# Substitutions in a minibinder against a gp53-like tail fiber protein

The target is a putative tail fiber protein gp53-like C-terminal domain-containing protein from Enterobacteriaceae.

Target sequence: MSFFELSGIGTDNLIAKFPNGLIIQVFRRSFVNSATVAVPVITPTTYPTPFPSGLWGVFATKSTYAQVSMSCESATSTGFNIVTVLNTGAGGAATASSAYFIALGY

Starting minibinder: QKSKRKALLIVNNPDNNYENNEILRDLYDEVVDAYDDDDGDEDKIKKILKDYLKKYQHMDDAEVKKVEVDKKAGTFEAEILN

Predicted complex (target, then binder):
């Protein structure tokens, strides 16, 4: 009998619950790249499920080669802001992008 | 204030990434309803967004300058100063 639960296998919203109360979530989210130097674009987002007790941290790496900085900001137990900043370049039309995120908590 | 920074807030349709977040679902629905019911009453939409930014983003003095709703894409975007 398994003591942990996996849901969302094969989807963009994986939830792993461990017997000791650790929750790990792996998910893919869309956001918009900043197209104006030094003007951030803020895309609020959520975890696949809220952390019932607390968040330890959320982390990401970009899944595209776009030349913008991306960060996970203002994280709570329910969600966070995906923030992109164009640091240099000519700018242009804002582009949709995506990344994988991993969040840990309980 | 003279040191406020411009940012762009983009909120997607709640059916995309916000399924289990009532706050973002309610925000999107309130903005779209104000857009539809009041023929884009800009002051009402700005108040909805200012209240959200204060309560949930800790941006107590943020200004909302411009709001654009794209119902076909399921998004809205707002230019803010914070």
């Amino acid at each position: 009998m398994s003591f942990f639960e996996l849901s969302g296998i094969g989807t963009d919203n994986l939830i792993a619950k461990f017997p000791n109360g650790l929750i790990i979530q792996v998910f893919r989210r869309s956001f918009v790249n900043s197209a104006t130097v030094a003007v951030p674009v803020i895309t609020p987002t959520t975890y696949p499920t809220p952390f019932p007790s607390g968040l330890w941290g959320v982390f990401a790496t970009k899944s595209t080669y776009a030349q913008v900085s991306m960060s996970c900001e203002s994280a709570t137990s329910t969600g966070f802001n995906i923030v992109t900043v164009l640091n240099t370049g000519a700018g242009g039309a804002a582009t949709a992008s995506s990344a994988y995120f991993i969040a840990l908590g309980y | 204030q003279k040191s406020k920074r411009k940012a762009l807030l983009i909120v997607n349709n709640p059916d995309n990434n916000y399924e289990n977040n009532e706050i973002l679902r309610d925000l999107y629905d309130e903005v779209v309803d104000a857009y539809d019911d009041d023929d884009g009453d800009e002051d009402k939409i700005k108040k909805i967004l200012k209240d959200y930014l204060k309560k949930y983003q800790h941006m107590d003095d943020a200004e909302v300058k411009k709001v654009e709703v794209d119902k076909k894409a399921g998004t809205f975007e707002a230019e803010i100063l914070n």

All structures and outcomes here come from comparing computer predictions, and none is measured.

## Trial 1: N20M

Asn20, in a binder loop, only grazes the target's Pro48. Given N20M, binding is expected to be weaker than in the starting design. Met20 finds no lasting contact, so the longer, nonpolar side chain probably gains no useful burial. The starting design remains the current lead.

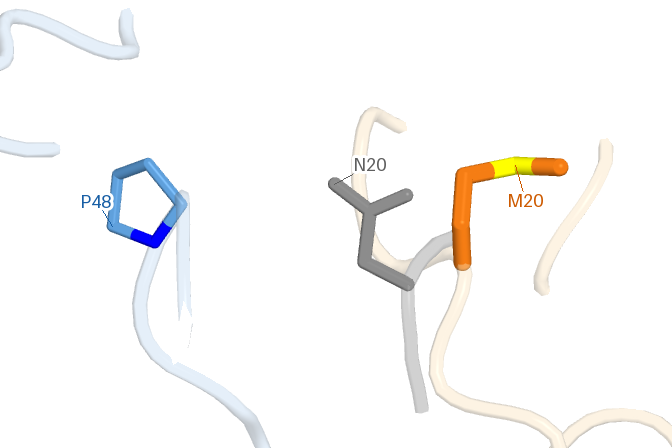
N20M near target Pro48, with the old side chain gray, the new one orange and target residues blue. Dashes in these pictures mark polar contacts in a single prediction; the discussion ignores those that don't recur across predictions.

## Trial 2: L9W

Leu9, on the binder's first strand, rests against target Ile42 and Pro44. Summed up briefly, the prediction for L9W is much worse. The variant cannot be placed reliably on the target, perhaps because the bulky indole does not fit where leucine does. Leu9 stays.

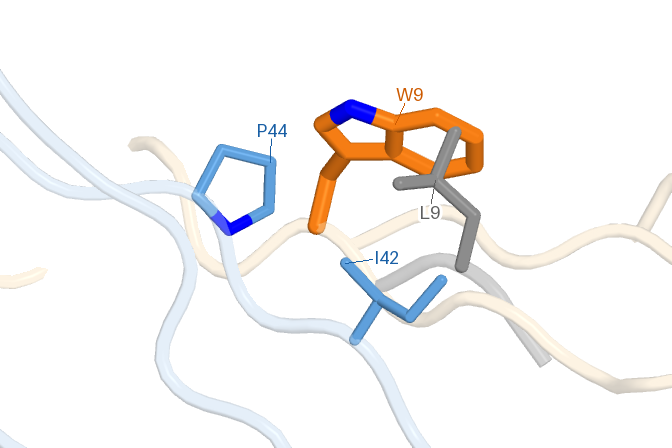
L9W with target Ile42 and Pro44, the variant laid onto the earlier design's pose.

## Trial 3: Q57K

Gln57, in the binder's second helix, hydrogen-bonds to target Asn81. Against the current lead, the Q57K variant loses heavily on predicted affinity and is dropped. No dependable binding arrangement emerges. Glutamine's amide can both donate and accept hydrogen bonds, which may suit Asn81 better than lysine's charged, donor-only tip.

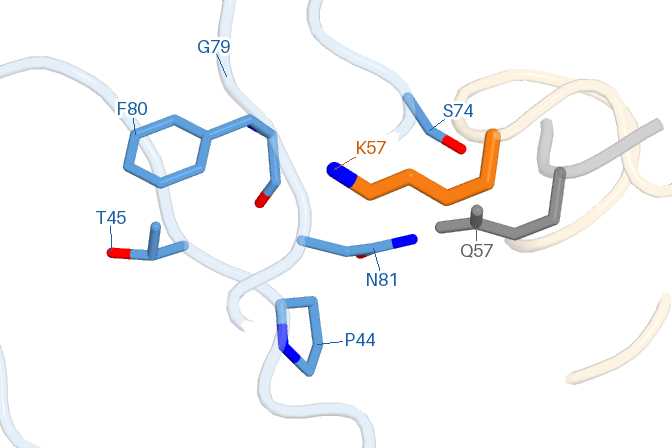
Q57K with target residues including Pro44, Thr45 and Asn81.

## Trial 4: L24H

Leu24, in the binder's first helix, lies against target Pro44 and Thr45. Following L24H, the modelled complex shows severely impaired binding. The binder's position becomes uncertain, and a polar imidazole is plausibly a poor replacement for leucine against the nonpolar proline ring. Leu24 is retained.

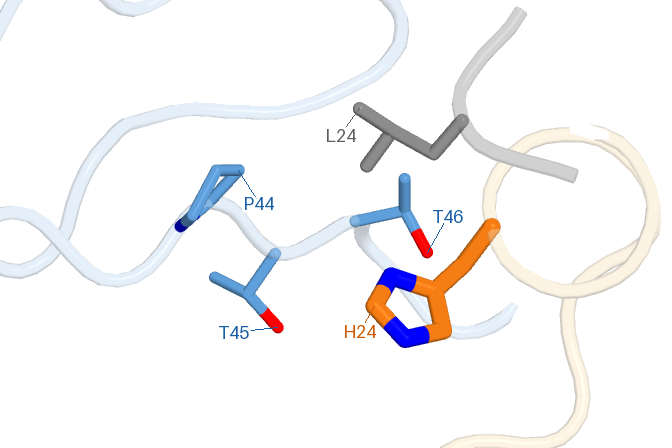
L24H with target Pro44, Thr45 and Thr46.

## Trial 5: Y18H

Tyr18, in the binder loop, has no persistent contact with the target. Given Y18H, binding is expected to improve. The backbone of His18 hydrogen-bonds to target Asn13. Nearby, binder Asn17 gains packing and a hydrogen bond with target Ser30, and binder Glu19 bonds to the backbone of target Thr46. The smaller ring may let the whole loop settle against this polar patch. The Y18H variant becomes the current lead.

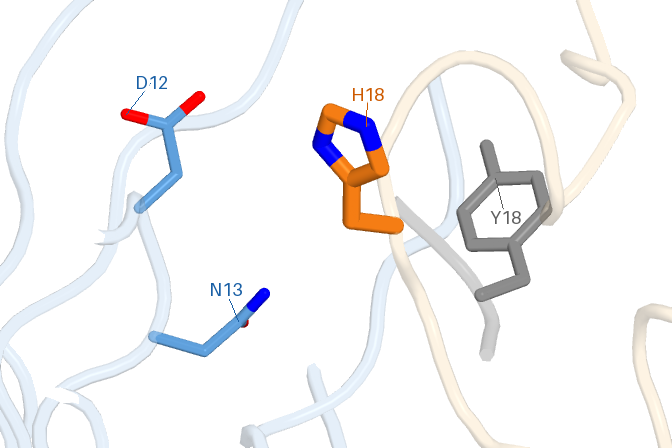
Y18H with target Asp12 and Asn13, the old binder laid onto the new pose.

## Trial 6: A7R

Ala7, on the binder's first strand, sits against target Pro40. In a word, the prediction for A7R is worse. Arg7 only brushes target Val39, Pro40 and Ile42, and binder Asn17 loses its hydrogen bond to target Ser30. This nonpolar surface seems to suit a methyl group better than a long, charged side chain. Ala7 stays.

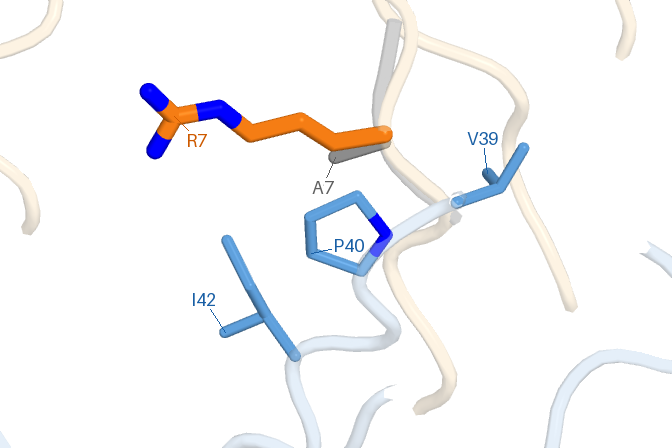
A7R with target Val39, Pro40 and Ile42.

## Trial 7: L8Q

Binder Leu8 pairs its backbone with those of target Pro40 and Ile42 through hydrogen bonds, and it touches target Val41. Against the current lead, the L8Q variant loses by a wide margin on predicted affinity and is set aside. Its placement is too uncertain to assign contacts. Glutamine could make the same backbone bonds, so the strand pairing probably also needs hydrophobic support from the side chain.

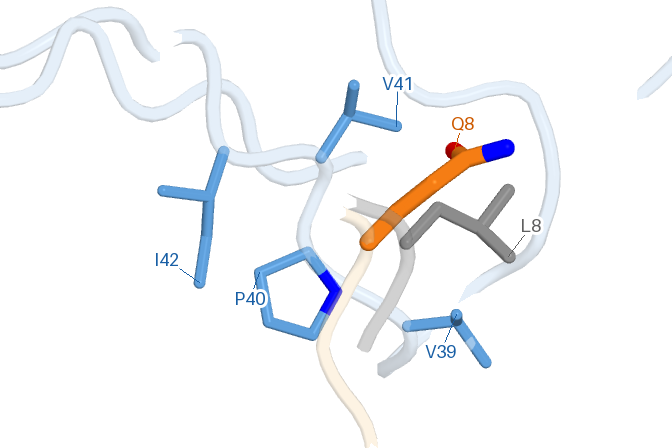
L8Q with target Val39 through Ile42, the variant laid onto the earlier design's pose.

## Trial 8: V11S

Val11, further along the same binder strand, contacts target Pro44. Following V11S, the complex shows greatly weakened binding in the prediction. No well-defined docking remains. Serine is smaller, polar and less inclined to form a strand, so it may undermine both the proline contact and the local fold. Val11 is kept.

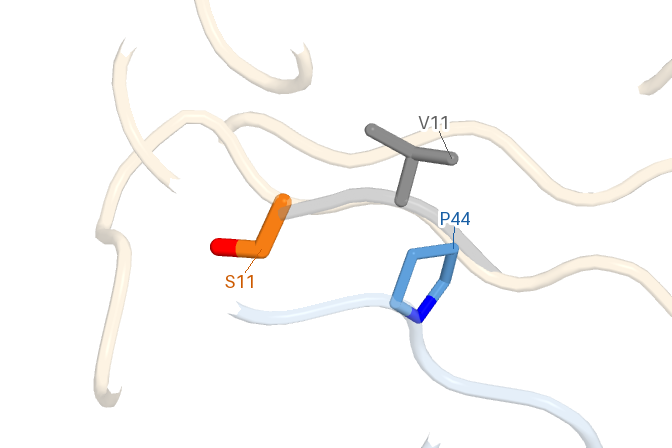
V11S with target Pro44, the variant laid onto the earlier design's pose.

## Trial 9: L8F

Binder Leu8 lies against target Val41, with backbone hydrogen bonds to target Pro40 and Ile42. Given L8F, expected binding is essentially unaltered. Phe8 keeps these contacts and also reaches target Val39, while packing is lost between binder Val11 and target Pro44 and between binder Asn17 and target Ser30. The gain and losses may cancel. Together with L8Q, this suggests that hydrophobicity matters more here than exact shape. The current lead keeps Leu8.

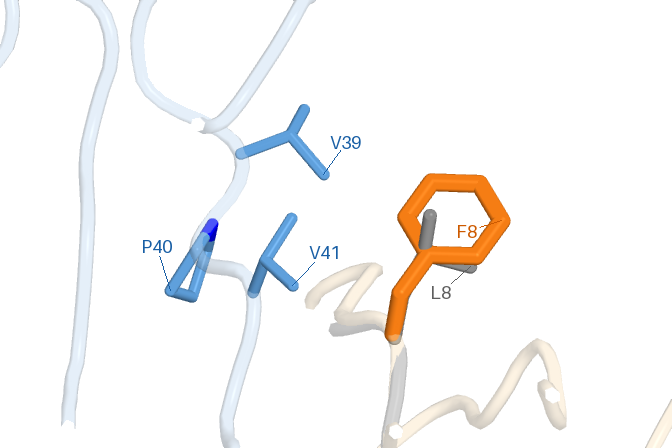
L8F with target Val39, Pro40 and Val41.

## Trial 10: K6V

Lys6, early in the binder's first strand, leans on target Val39. The one-word forecast for K6V is worse. Val6 still touches Val39, but binder Asn17 loses its packing against target Arg29 and its hydrogen bonds to target Ser30. The local contact does not explain the result, though a small shift of the binder might loosen the distant loop. Lys6 stays.

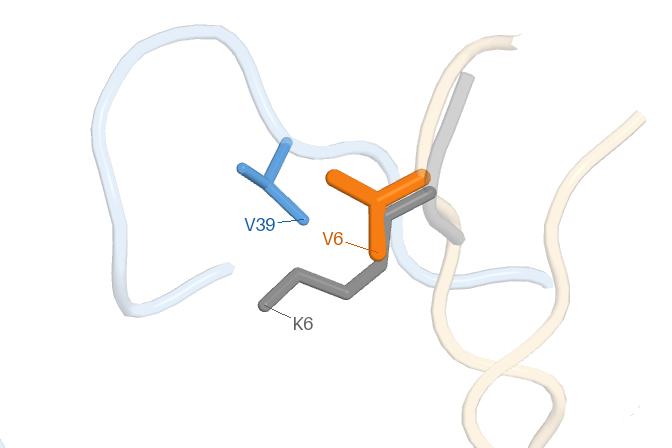
K6V with target Val39.

## Trial 11: E19D

Glu19, in the binder loop, lies against target Arg29 and Thr45 and hydrogen-bonds to Thr45 and Thr46, including the latter's backbone. Against the current lead, the E19D variant loses on computed affinity and is not kept. Asp19 retains only hydrogen bonding to the Thr46 side chain, and binder Asn17 loses its hold on target Ser30. The charge is unchanged, so glutamate's extra reach is probably what matters.

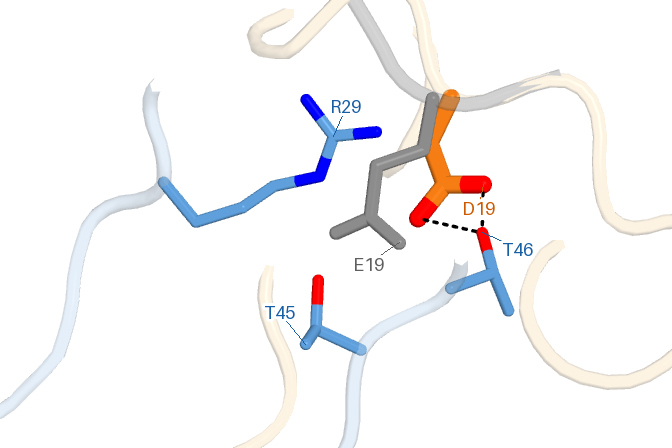
E19D with target Arg29, Thr45 and Thr46.

## Trial 12: I10V

Ile10, on the binder's first strand, nestles against target Val32 and Val41 and pairs its backbone with that of target Ile42. Following I10V, the modelled complex shows improved binding. Val10 keeps the same partners, while binder Asn17 and Glu19 lose packing against target Ser30 and Thr45, respectively, and binder His18 loses its backbone bond to target Asn13. These contacts do not explain the gain, although the smaller side chain may fit more easily. The current lead now carries Y18H/I10V.

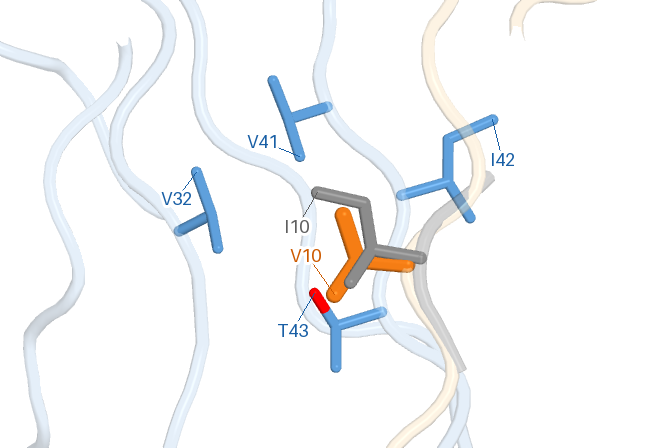
I10V with target Val32, Val41, Ile42 and Thr43.

## Trial 13: Q57M

Gln57 links the binder's second helix to target Asn81 by a hydrogen bond. Given Q57M, binding is expected to be sharply diminished. Met57 rests on target Ile42 instead, and binder Asn17 loses its packing against target Arg29. Both methionine and lysine lack glutamine's amide, which suggests that pairing with Asn81 matters more than simply filling the space. Gln57 is retained.

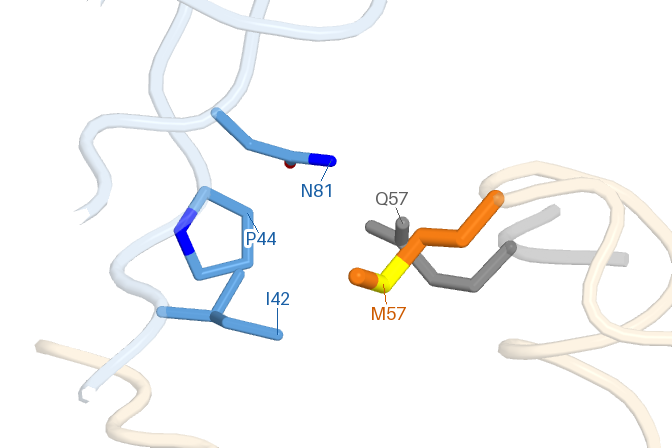
Q57M with target Ile42, Pro44 and Asn81.

## Trial 14: N17L

In the current lead, loop residue Asn17 contacts target Arg29 and hydrogen-bonds through its backbone to target Asn13. Put in a word, the computed result of N17L is worse. Leu17 merely skims Arg29, the Asn13 bond is gone, and binder Glu19 loses its bond to the backbone of target Thr46. Leucine is similar in size, so asparagine's polarity or backbone preferences may help to position the loop. Asn17 stays.

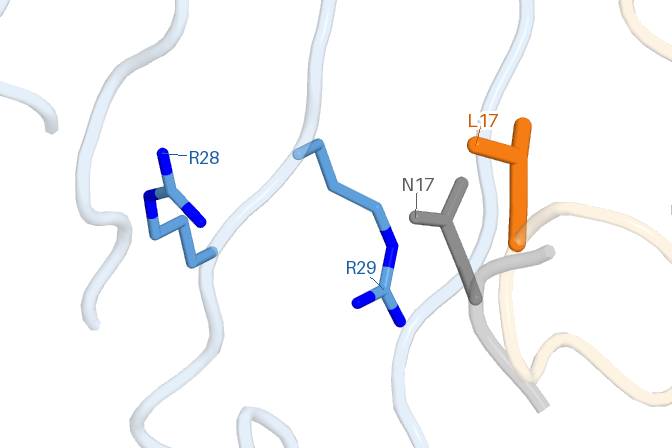
N17L with target Arg28 and Arg29.

## Trial 15: L9F

Binder Leu9 sits against target Ile42 and Pro44. Against the current lead, the L9F variant falls far behind on predicted affinity and is discarded. Phe9 touches the same residues, so the contacts alone do not account for the loss. Taken with L9W, the result suggests that this site accommodates leucine much better than a larger, rigid aromatic ring.

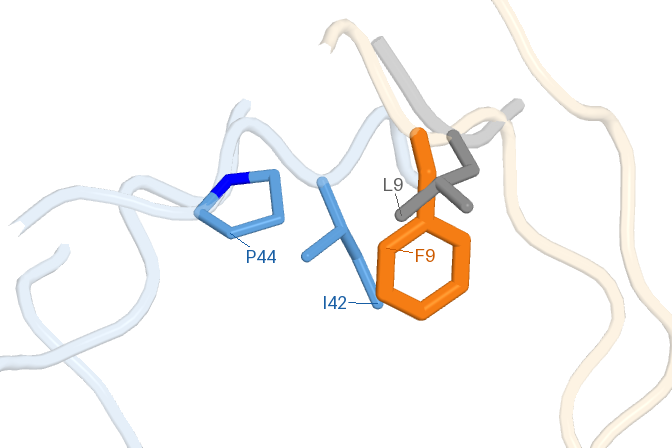
L9F with target Ile42 and Pro44.

## Trial 16: N12I

Asn12, late in the binder's first strand, hydrogen-bonds to the backbone of target Ser30. Following N12I, the complex shows improved predicted binding. Ile12 trades that bond for packing against target Ser30 and Thr43. Binder Asn17 and Glu19 again lie against target Ser30 and Thr45, respectively, and binder His18 regains its backbone bond to target Asn13, although Glu19 loses a salt bridge with target Arg29. The β-branched isoleucine may steady the strand and help seat the loop that follows. The substitution joins the current lead.

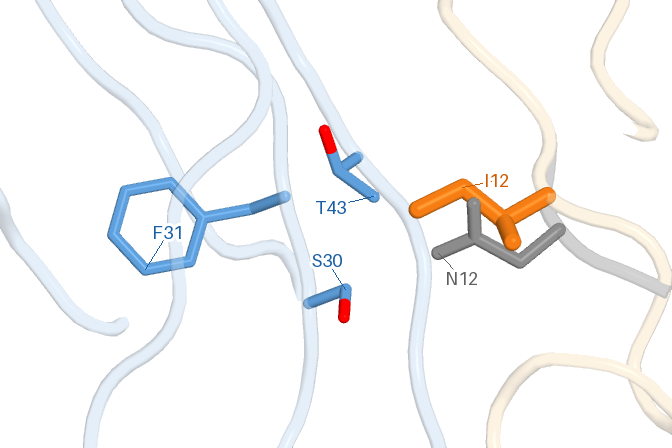
N12I with target Ser30, Phe31 and Thr43.

## The final design: I10V/N12I/Y18H

The best design overall carries I10V/N12I/Y18H. It is predicted to bind far better than the starting design, and its interface is modelled with confidence.

Final sequence: QKSKRKALLVVINPDNNHENNEILRDLYDEVVDAYDDDDGDEDKIKKILKDYLKKYQHMDDAEVKKVEVDKKAGTFEAEILN

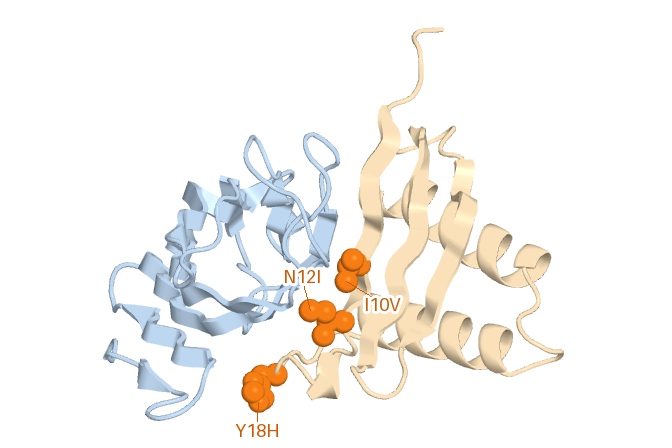
The whole final complex, with the target pale blue, the binder pale orange and the I10V/N12I/Y18H side chains as orange spheres.

## What this target wants from a binder

The predictions favor a binder strand that pairs its backbone with target Pro40 and Ile42 and covers the surrounding surface with mostly nonpolar side chains. On the binder, that means alanine at 7, leucine or phenylalanine at 8, leucine at 9, valine at 10 and 11, and isoleucine at 12, with lysine preferred to valine at 6. From the binder's helices, they favor Leu24 against target Pro44 and the amide of Gln57 facing target Asn81.

In the binder loop, the predictions favor polar residues: Asn17 beside target Arg29 and Ser30, His18 hydrogen-bonding to target Asp12 and Asn13, and Glu19 reaching target Thr45 and Thr46.

The binder changes most worth avoiding, by their predicted cost, are aromatic rings at 9, polar replacements at 8, 11 or 24, and loss of the amide at 57. Smaller but clear predicted losses come with valine at 6, arginine at 7, leucine at 17, aspartate at 19 and methionine at 20.